Student: The target is a CENP-V/GFA domain-containing protein from Simiduia. Its site mixes aromatic and aliphatic side chains with charged ones, so how can a nanobody cover the greasy parts without stranding the charges?

The target sequence is: MHKSEERTLNRKAECCCGQLSVEVYGEPYLHSICHCSDCKKRTGSAFGISSYFKKDAVIAQSGKTDQYSFYHKEKNHEQIRHFCSSCGTTLYWYVSSFPDLVGIAGGCFIEDSLGEPTYSISHGGKLPWVRISEDIETNA

The starting nanobody is: EVQLVESGGGLVQAGGSLRLFCAASGFTLSDFVVAWLRQAPGKRREWVALIIGPDYIEYADSVKDRFTISRDNAKNTVSLQMNSLKPEDTAIYFCARWENAVDRLWGQGTQVTVSS

Structure prediction before any mutation:
């Protein structure tokens, strides 16, 4: 496979119905697969994909959100999730441990505009039938 | 100039302990994700522990409860306390600062050898 051209510098994530969206510039600061129970429950899936961007990389946000705030016992931080008030998709969140970052649901980026996550965490919750690419687990 | 320098590696008996240090110059460590990674002979490099901001810490499952990452802001260092060491922990240990998801700043590495 030939080295691909840089994709667009602008990346857009949206909820299932499209009314909630966020647009960012550049690469995520952190990009991970998380197997913790809260991420599995947030997504209704085998894991969550967390992509954190610097807040100053956000170039647009639109749509109506509702919020869910909680203390994450395993991560030892407060988290505020923003989910679409119409379709329920949790699109972005803020955590007290990363005050300058916004977390964005990696699976919600349109046209697969992000690259691979660079690490995989909380494997105590990883389902045994899920296989994570060797590059992700070893190339942090 | 921006550098990371690891130290504290050496030879230790199985069941023993070592403390590794990562010293930063030219930047403030607490502003970045800092990670410890290791590479054993013939294996790919793997992440071991990371620290982000004041309180966010993650460990690889293979070292959880045995290794402790911590930061000393006054000395601008990150350390890795390694207890209950096993021969499988033998590797070159690297300290890395994450610029973003794709770019890293690496140290030179420090050898840890755990004898049976």
């Amino acid at each position: 496979m030939h080295k691909s051209e840089e994709r667009t510098l602008n990346r857009k994530a949206e909820c299932c119905c499209g009314q909630l969206s966020v647009e960012v510039y550049g690469e995520p600061y952190l990009h991970s697969i998380c197997h913790c129970s809260d991420c599995k429950k947030r997504t209704g899936s085998a894991f969550g994909i967390s992509s954190y961007f610097k807040k100053d990389a956000v170039i647009a946000q639109s749509g109506k959100t509702d919020q869910y705030s909680f203390y994450h016992k395993e991560k030892n931080h407060e988290q505020i999730r923003h989910f679409c008030s119409s379709c329920g998709t949790t699109l972005y969140w803020y955590v007290s441990s990363f005050p300058d970052l916004v977390g964005i649901a990696g699976g919600c980026f349109i046209e697969d505009s992000l690259g691979e996550p660079t690490y995989s965490i909380s494997h105590g919750g990883k389902l045994p039938w899920v296989r994570i690419s060797e590059d992700i687990e070893t190339n942090a | 100039e921006v550098q990371l320098v690891e130290s504290g590696g050496g030879l230790v008996q199985a069941g023993g302990s070592l403390r590794l240090f990562c010293a930063a110059s030219g930047f403030t460590l607490s502003d970045f994700v800092v990670a410890w990674l290791r590479q054993a002979p013939g294996k790919r490099r793997e992440w071991v522990a990371l620290i982000i901001g004041p309180d966010y810490i993650e460990y690889a499952d293979s070292v959880k409860d045995r290794f402790t990452i911590s930061r000393d802001n006054a000395k601008n260092t990150v350390s890795l306390q390694m207890n209950s060491l096993k021969p499988e922990d033998t590797a070159i240990y690297f300290c890395a600062r994450w610029e973003n998801a794709v770019d890293r700043l690496w140290g030179q590495g420090t050898q840890v050898t755990v004898s049976s």

Tutor: Take it swap by swap. The structures and binding changes here are a model's predictions, not observations. Numbering is sequential along each chain, not by an antibody scheme.

Initially, binder Val33, Leu50, Ile52 and Trp98 cover a patch formed by target Tyr29, Leu30, Phe98 and Tyr119. Binder Glu58 pairs with target Lys75, and framework Arg44 with target Glu134 and Asp135. Every swap is made in the binder, starting from the current lead, which only an improvement replaces.

Student: Would the variant with p.Phe32Trp and p.Val33Ser, both in CDR1, bind better or worse than the start?

Tutor: Far worse, by prediction, with no reliable placement on the target. Binder Phe32 only grazes target Tyr29, whereas Val33 rests against target Tyr29 and Leu30. Serine may give up that hydrophobic contact, but the bulkier tryptophan could also be responsible.

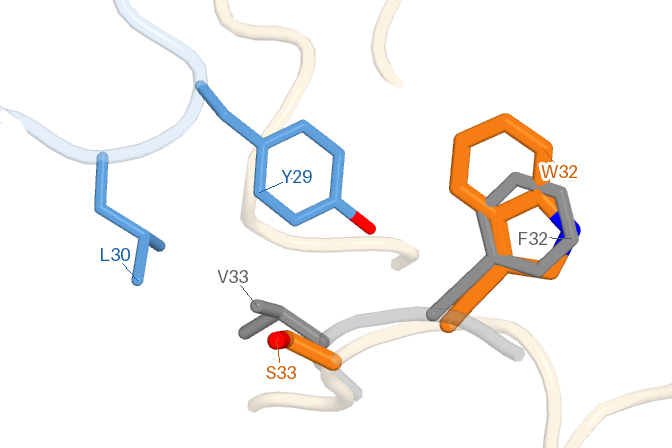
The swaps p.Phe32Trp and p.Val33Ser are laid onto the earlier pose, with old side chains gray, new ones orange, and target Tyr29 and Leu30 blue. Throughout, dashed lines are the polar contacts of just the one model drawn; the description keeps to bonds found in a majority of the models.

Student: True or false: p.Phe32Gln, with p.Trp98Tyr and p.Glu99Arg in CDR3, changes binding very little.

Tutor: False; predicted binding improves, and all three enter the current lead. Binder Trp98 lies against target Leu30, Tyr119 and Ala140. Tyrosine keeps target Tyr119, adds Thr118 and hydrogen-bonds to Glu137, so its ring and hydroxyl plausibly suit this mixed surface. Binder positions 32 and 99 still only brush target Tyr29, and framework contacts rearrange. No single swap can take the credit.

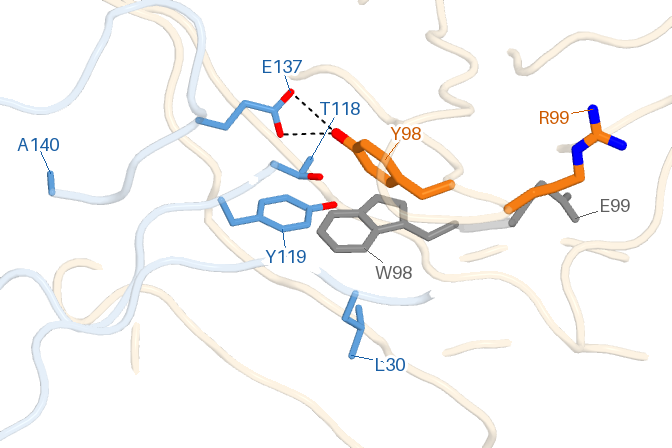
The swaps p.Trp98Tyr and p.Glu99Arg appear with target Leu30, Thr118, Tyr119, Glu137 and Ala140.

Student: How would you describe the impact of p.Asp31Val in CDR1?

Tutor: Negative, the model suggests. Binder Asp31 hardly meets target Tyr29. Valine hydrogen-bonds to it through the backbone, but binder Asn100 loses target Glu27. Perhaps this peripheral position is a poor home for a greasy side chain.

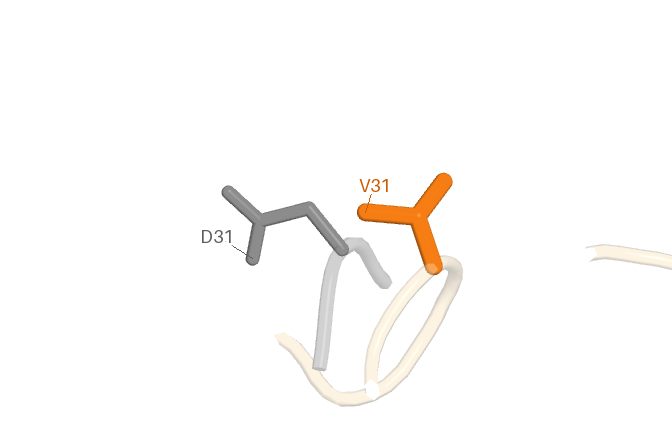
The swap p.Asp31Val is shown with no target residue close enough to draw.

Student: Hypothetically, would p.Tyr98Ile and p.Arg104Lys in CDR3 make this binder worse or better?

Tutor: Worse, as modelled. Isoleucine still contacts target Thr118 and Tyr119 but has no hydroxyl for Glu137. Lysine keeps arginine's salt bridge to target Glu137 but loses its contact with Thr118. Either loss could matter.

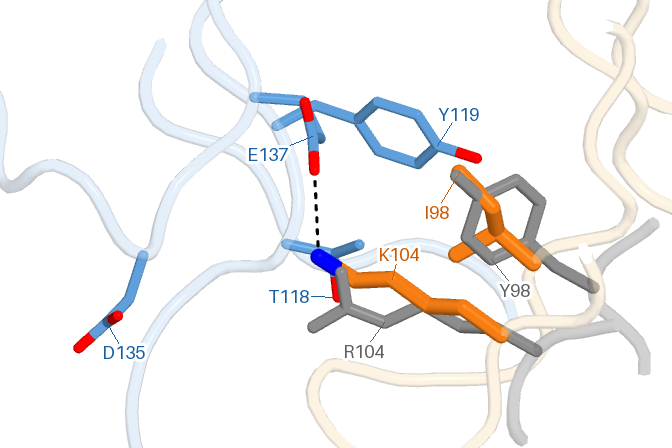
The swaps p.Tyr98Ile and p.Arg104Lys appear with target Thr118, Tyr119, Asp135 and Glu137.

Student: Is binding better after p.Asp31Ser, p.Arg99Lys and p.Asn100Val, or not?

Tutor: It's predicted to be worse. Binder Ser31 gains a backbone hydrogen bond to target Tyr29, Lys99 stays marginal, and Val100 touches target Pro28 as well as Glu27. Further along CDR3, however, Ala101 loses its backbone bond to target Pro28, and binder Val102 leaves target Glu27. The local gains may cost the loop its fit.

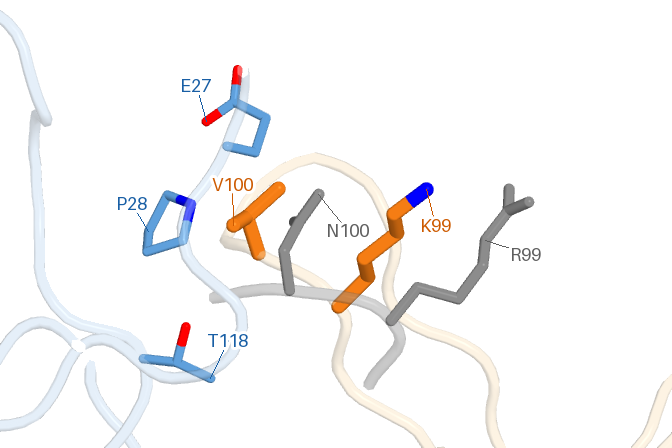
The swaps p.Asn100Val and p.Arg99Lys appear with target Glu27, Pro28 and Thr118, the old binder laid onto the new pose.

Student: Would p.Ile52Met in CDR2, with p.Tyr98Leu and p.Asn100Trp, be expected to raise or lower binding?

Tutor: Lower it sharply, most likely. No dependable pose emerges, so the new contacts are unknown. The swaps alter binder Ile52 on target Leu30 and Phe98, binder Tyr98 on target Tyr119 and Glu137, and binder Asn100 on target Glu27, and their effects cannot be separated.

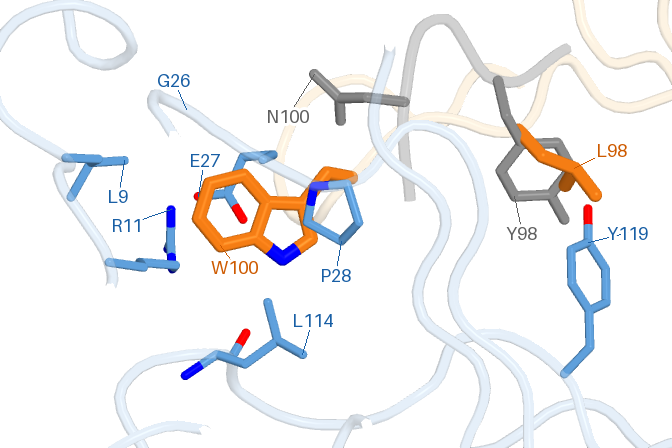
The swaps p.Asn100Trp and p.Tyr98Leu are laid onto the earlier pose, near target residues including Glu27, Pro28 and Tyr119.

Student: Would a variant with p.Leu50Lys in CDR2 and p.Arg99Trp bind better or worse than the current lead?

Tutor: Far worse, according to the model, which cannot settle on a complex. Binder Leu50 sits against target Tyr119, where lysine might bury a charge. Tryptophan also adds a rigid ring where arginine only skims target Tyr29.

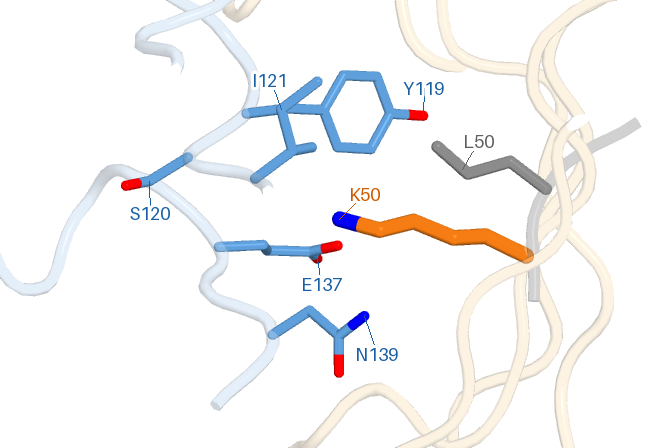
The swap p.Leu50Lys appears with target Tyr119, Ser120, Ile121, Glu137 and Asn139.

Student: True or false: p.Ile57Ala in CDR2, with p.Arg99Thr, makes little difference.

Tutor: False; computed binding improves, and both are carried forward. The compact threonine settles against target Tyr29, while binder position 57 has no lasting contact before or after. Binder Asn100 takes over from Ala101 in hydrogen-bonding to the target Pro28 backbone, and framework Arg45 gains a salt bridge to target Glu137. The benefit may come from this wider adjustment, through either swap.

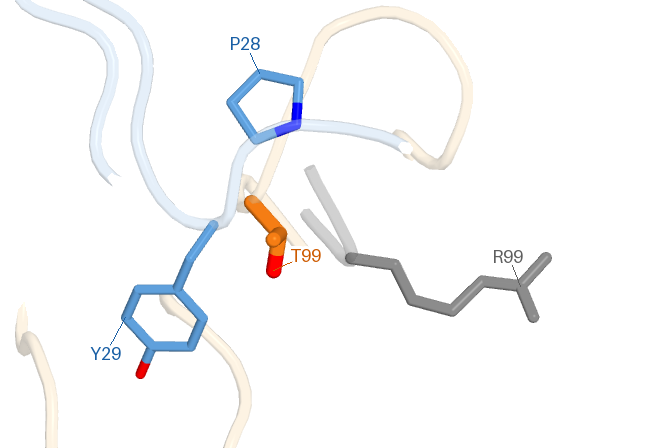
The swap p.Arg99Thr appears with target Pro28 and Tyr29, the old binder laid onto the new pose.

Student: What impact would p.Val33Asn have?

Tutor: A negative one, by prediction. Asparagine hydrogen-bonds to target Tyr29 but loses valine's contact with Leu30, and several framework contacts with target Ala140 disappear. A new hydrogen bond apparently doesn't repay the lost packing.

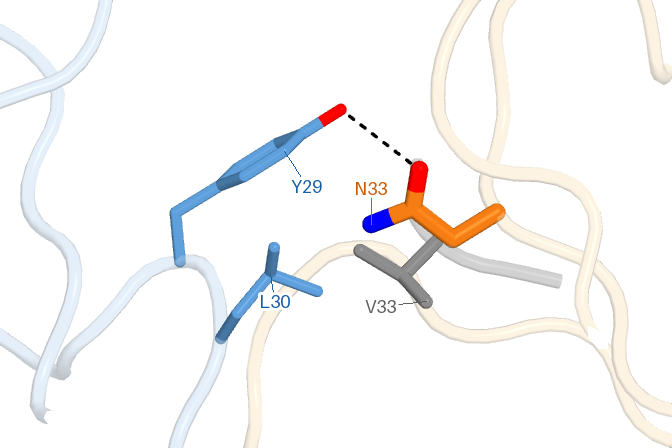
The swap p.Val33Asn appears with target Tyr29 and Leu30.

Student: Would p.Asn100Leu make the binder worse or better?

Tutor: Much worse, as modelled. Leucine is similar in size and still touches target Glu27, but cannot make asparagine's hydrogen bond to the target Pro28 backbone. Binder Val102 also loses target Glu27. This lone swap suggests that the amide helps hold CDR3 in place.

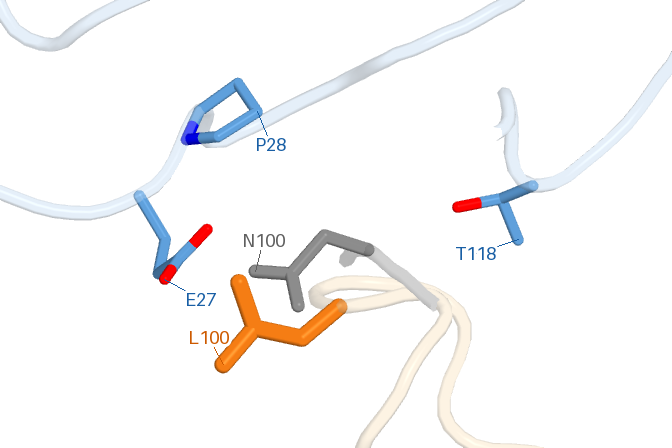
The swap p.Asn100Leu appears with target Glu27, Pro28 and Thr118.

Student: Is binding better after p.Leu50Arg, or not?

Tutor: No, it's expected to be worse. Arginine keeps the contact with target Tyr119 and adds a hydrogen bond to target Ser32, yet binder Glu46, Trp47 and Ala60 lose contacts with target Ala140. Accommodating a long, charged side chain may displace the framework.

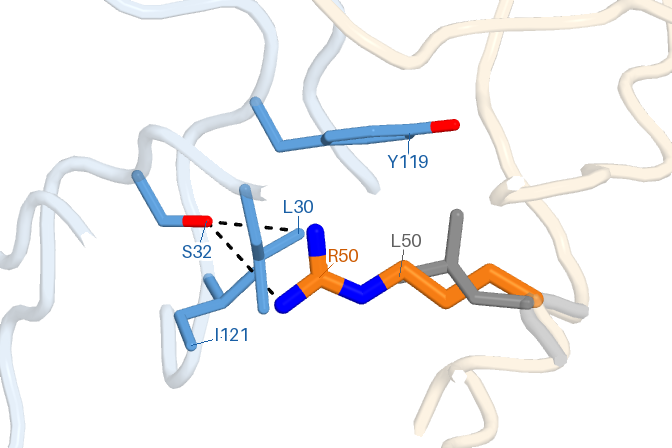
The swap p.Leu50Arg appears with target Leu30, Ser32, Tyr119 and Ile121.

Student: Would p.Leu50Met raise or lower binding?

Tutor: Neither; predicted binding is about the same, so leucine stays. Methionine meets target Tyr119 as leucine does, consistent with a preference for uncharged, hydrophobic side chains here.

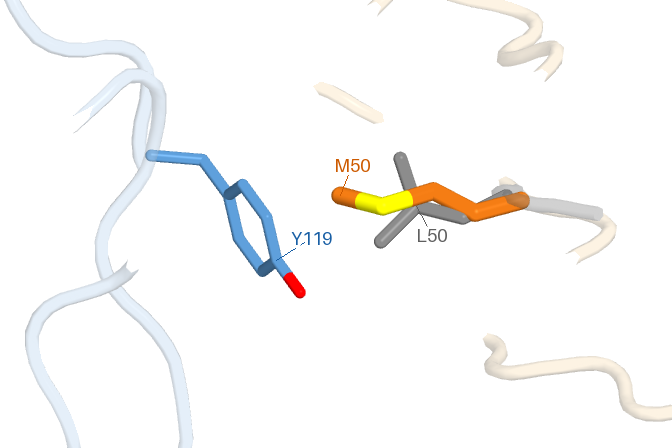
The swap p.Leu50Met appears with target Tyr119.

Student: Would combining p.Val33Ile, p.Ile52Pro and p.Thr99Gln give better or worse binding?

Tutor: Far worse, the model predicts. Binder Ile33 keeps valine's partners, but Pro52 holds target Phe98 without Leu30, and binder Gln99 scarcely reaches target Tyr29. Proline also restricts the backbone and could distort CDR2, though this trial doesn't isolate it.

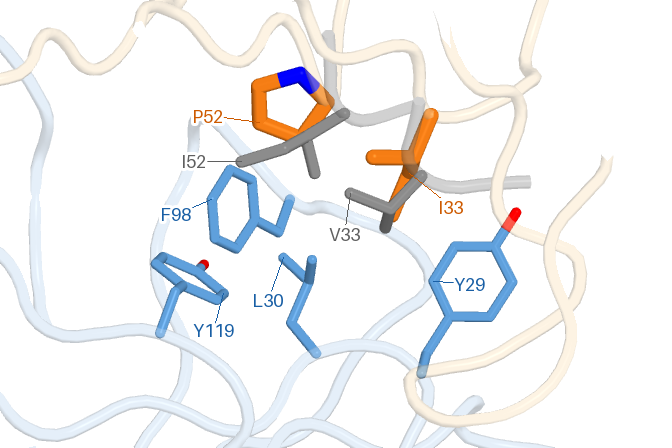
The swaps p.Ile52Pro and p.Val33Ile appear with target Tyr29, Leu30, Phe98 and Tyr119.

Student: True or false: p.Tyr56Ala in CDR2, with p.Asn100Leu, changes binding very little.

Tutor: False; modelled binding deteriorates greatly. Binder Tyr56 covers target Ser97 and Phe98, while alanine reaches only the latter. Binder Leu100 loses target Glu27 and Pro28. That leucine is already very damaging alone, so alanine's share is unclear.

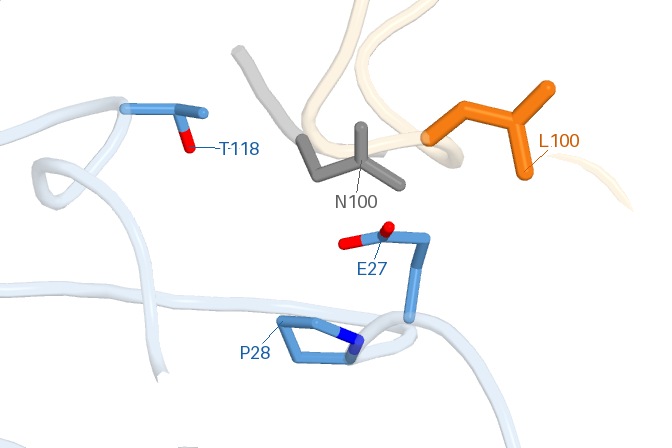
The swap p.Asn100Leu is shown beside target Glu27, Pro28 and Thr118.

Student: How would you describe the impact of p.Val33Arg with p.Tyr98Leu?

Tutor: Strongly negative, by prediction. Arginine retains target Tyr29 and Leu30 and adds hydrogen bonding to Tyr29. Leucine, though, trades target Thr118, Tyr119 and Glu137 for Ala140, and binder Arg45 loses its salt bridge. Both the missing tyrosine and a charge beside the hydrophobic patch are plausible causes.

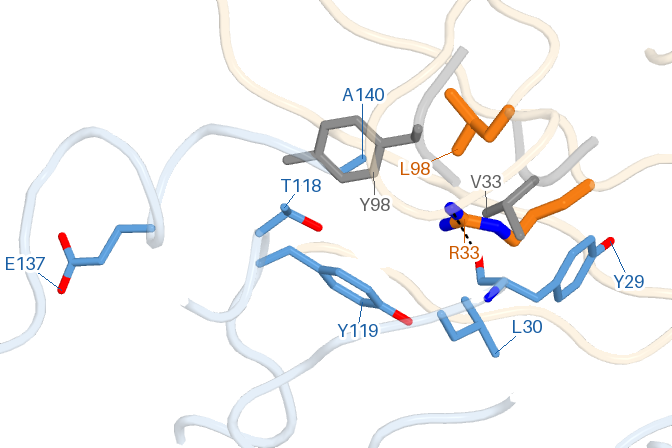
The swaps p.Val33Arg and p.Tyr98Leu appear with target Tyr29, Leu30, Thr118, Tyr119, Glu137 and Ala140.

Student: Hypothetically, would p.Ile52Trp, p.Gly53Phe and p.Tyr56Ser, all in CDR2, make binding worse or better?

Tutor: Much worse, as computed. Binder Trp52 keeps target Leu30 but exchanges Phe98 for Ile121. Binder Phe53 reaches target Val95 and Phe98, giving up glycine's backbone bond to Tyr29. Binder Ser56 leaves target Ser97 and Phe98 to bond with the Lys75 backbone. Redistributing so much bulk may unseat the neighbors, since binder Val33 also loses target Tyr29.

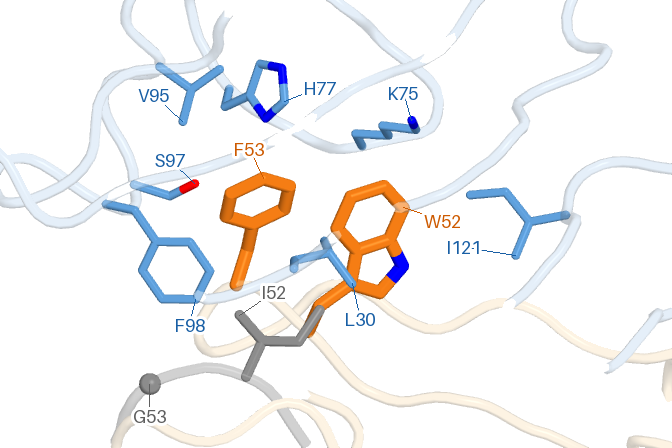
The swaps p.Ile52Trp and p.Gly53Phe appear with target residues including Leu30, Val95, Phe98 and Ile121.

Student: Is binding better after p.Thr99Glu, or not?

Tutor: Not better; it's predicted to be about unchanged, so threonine stays. Glutamate largely lets go of target Tyr29 and the pose shifts. Binder Tyr98 gains target Leu30, while binder Arg45 loses target Glu137. Such changes may offset each other, and threonine's packing seems dispensable.

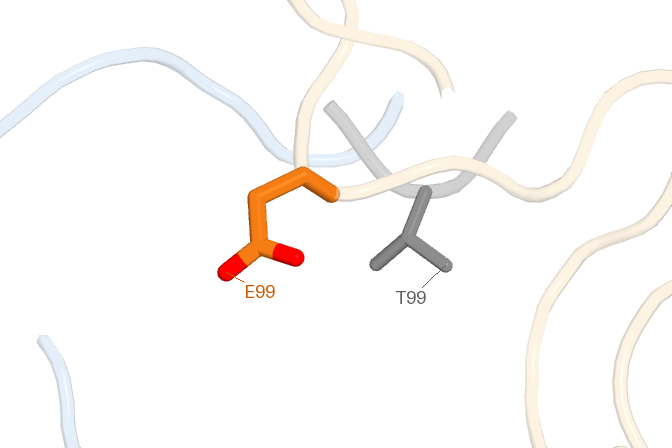
The swap p.Thr99Glu is shown with the old binder laid onto the new pose and no target residue close enough to draw.

Student: Relative to the current lead, would p.Gly53Thr be expected to raise or lower binding?

Tutor: Raise it, most likely, and the swap is kept. Threonine rests against target Phe98. Glycine's backbone hydrogen bond to target Tyr29 goes, but binder Ile52 now makes one. A modest side chain appears to add enough packing to outweigh some lost contacts with target Tyr29 and Ala140.

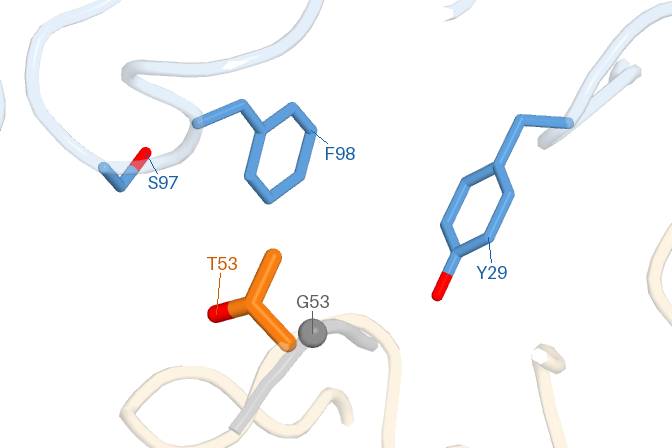
The swap p.Gly53Thr appears with target Tyr29, Ser97 and Phe98.

Student: Which design is best overall?

Tutor: The one carrying p.Phe32Gln, p.Gly53Thr, p.Ile57Ala, p.Trp98Tyr and p.Glu99Thr relative to the start. It is predicted to bind far better, with a confidently modelled interface.

Its sequence is: EVQLVESGGGLVQAGGSLRLFCAASGFTLSDQVVAWLRQAPGKRREWVALIITPDYAEYADSVKDRFTISRDNAKNTVSLQMNSLKPEDTAIYFCARYTNAVDRLWGQGTQVTVSS

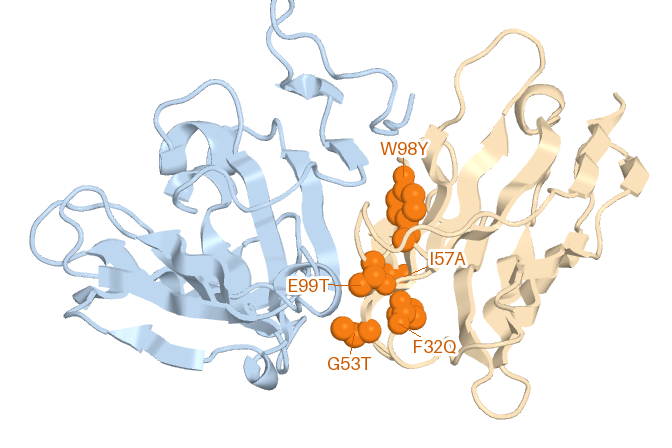
The whole final complex shows the target in pale blue, the binder in pale orange, and side chains that differ from the start as orange spheres.

Student: So what does this target want from a binder?

Tutor: The predictions favor moderately sized hydrophobic side chains over target Tyr29, Leu30, Phe98 and Tyr119: binder Val33, Ile52, and leucine or methionine at 50. Binder Thr53 and Tyr56 complete the cover on target Phe98.

Around that patch, they favor well-placed polar groups. Binder Asn100 bonds to the target Pro28 backbone, and binder Tyr98 offers a ring to target Tyr119 and a hydroxyl to Glu137. Binder Arg45 and Arg104 pair with that same glutamate, binder Glu58 pairs with target Lys75, and framework Trp47 lies along the target's C-terminal stretch. Binder position 99 accepts threonine or glutamate.

They disfavor asparagine at binder position 33, arginine at 50, valine at 31 and especially leucine at 100. With less certainty, because those swaps come in groups, they also disfavor an aliphatic residue at 98 and proline or large rings at the CDR2 positions tested with them, proline or tryptophan at 52 and phenylalanine at 53.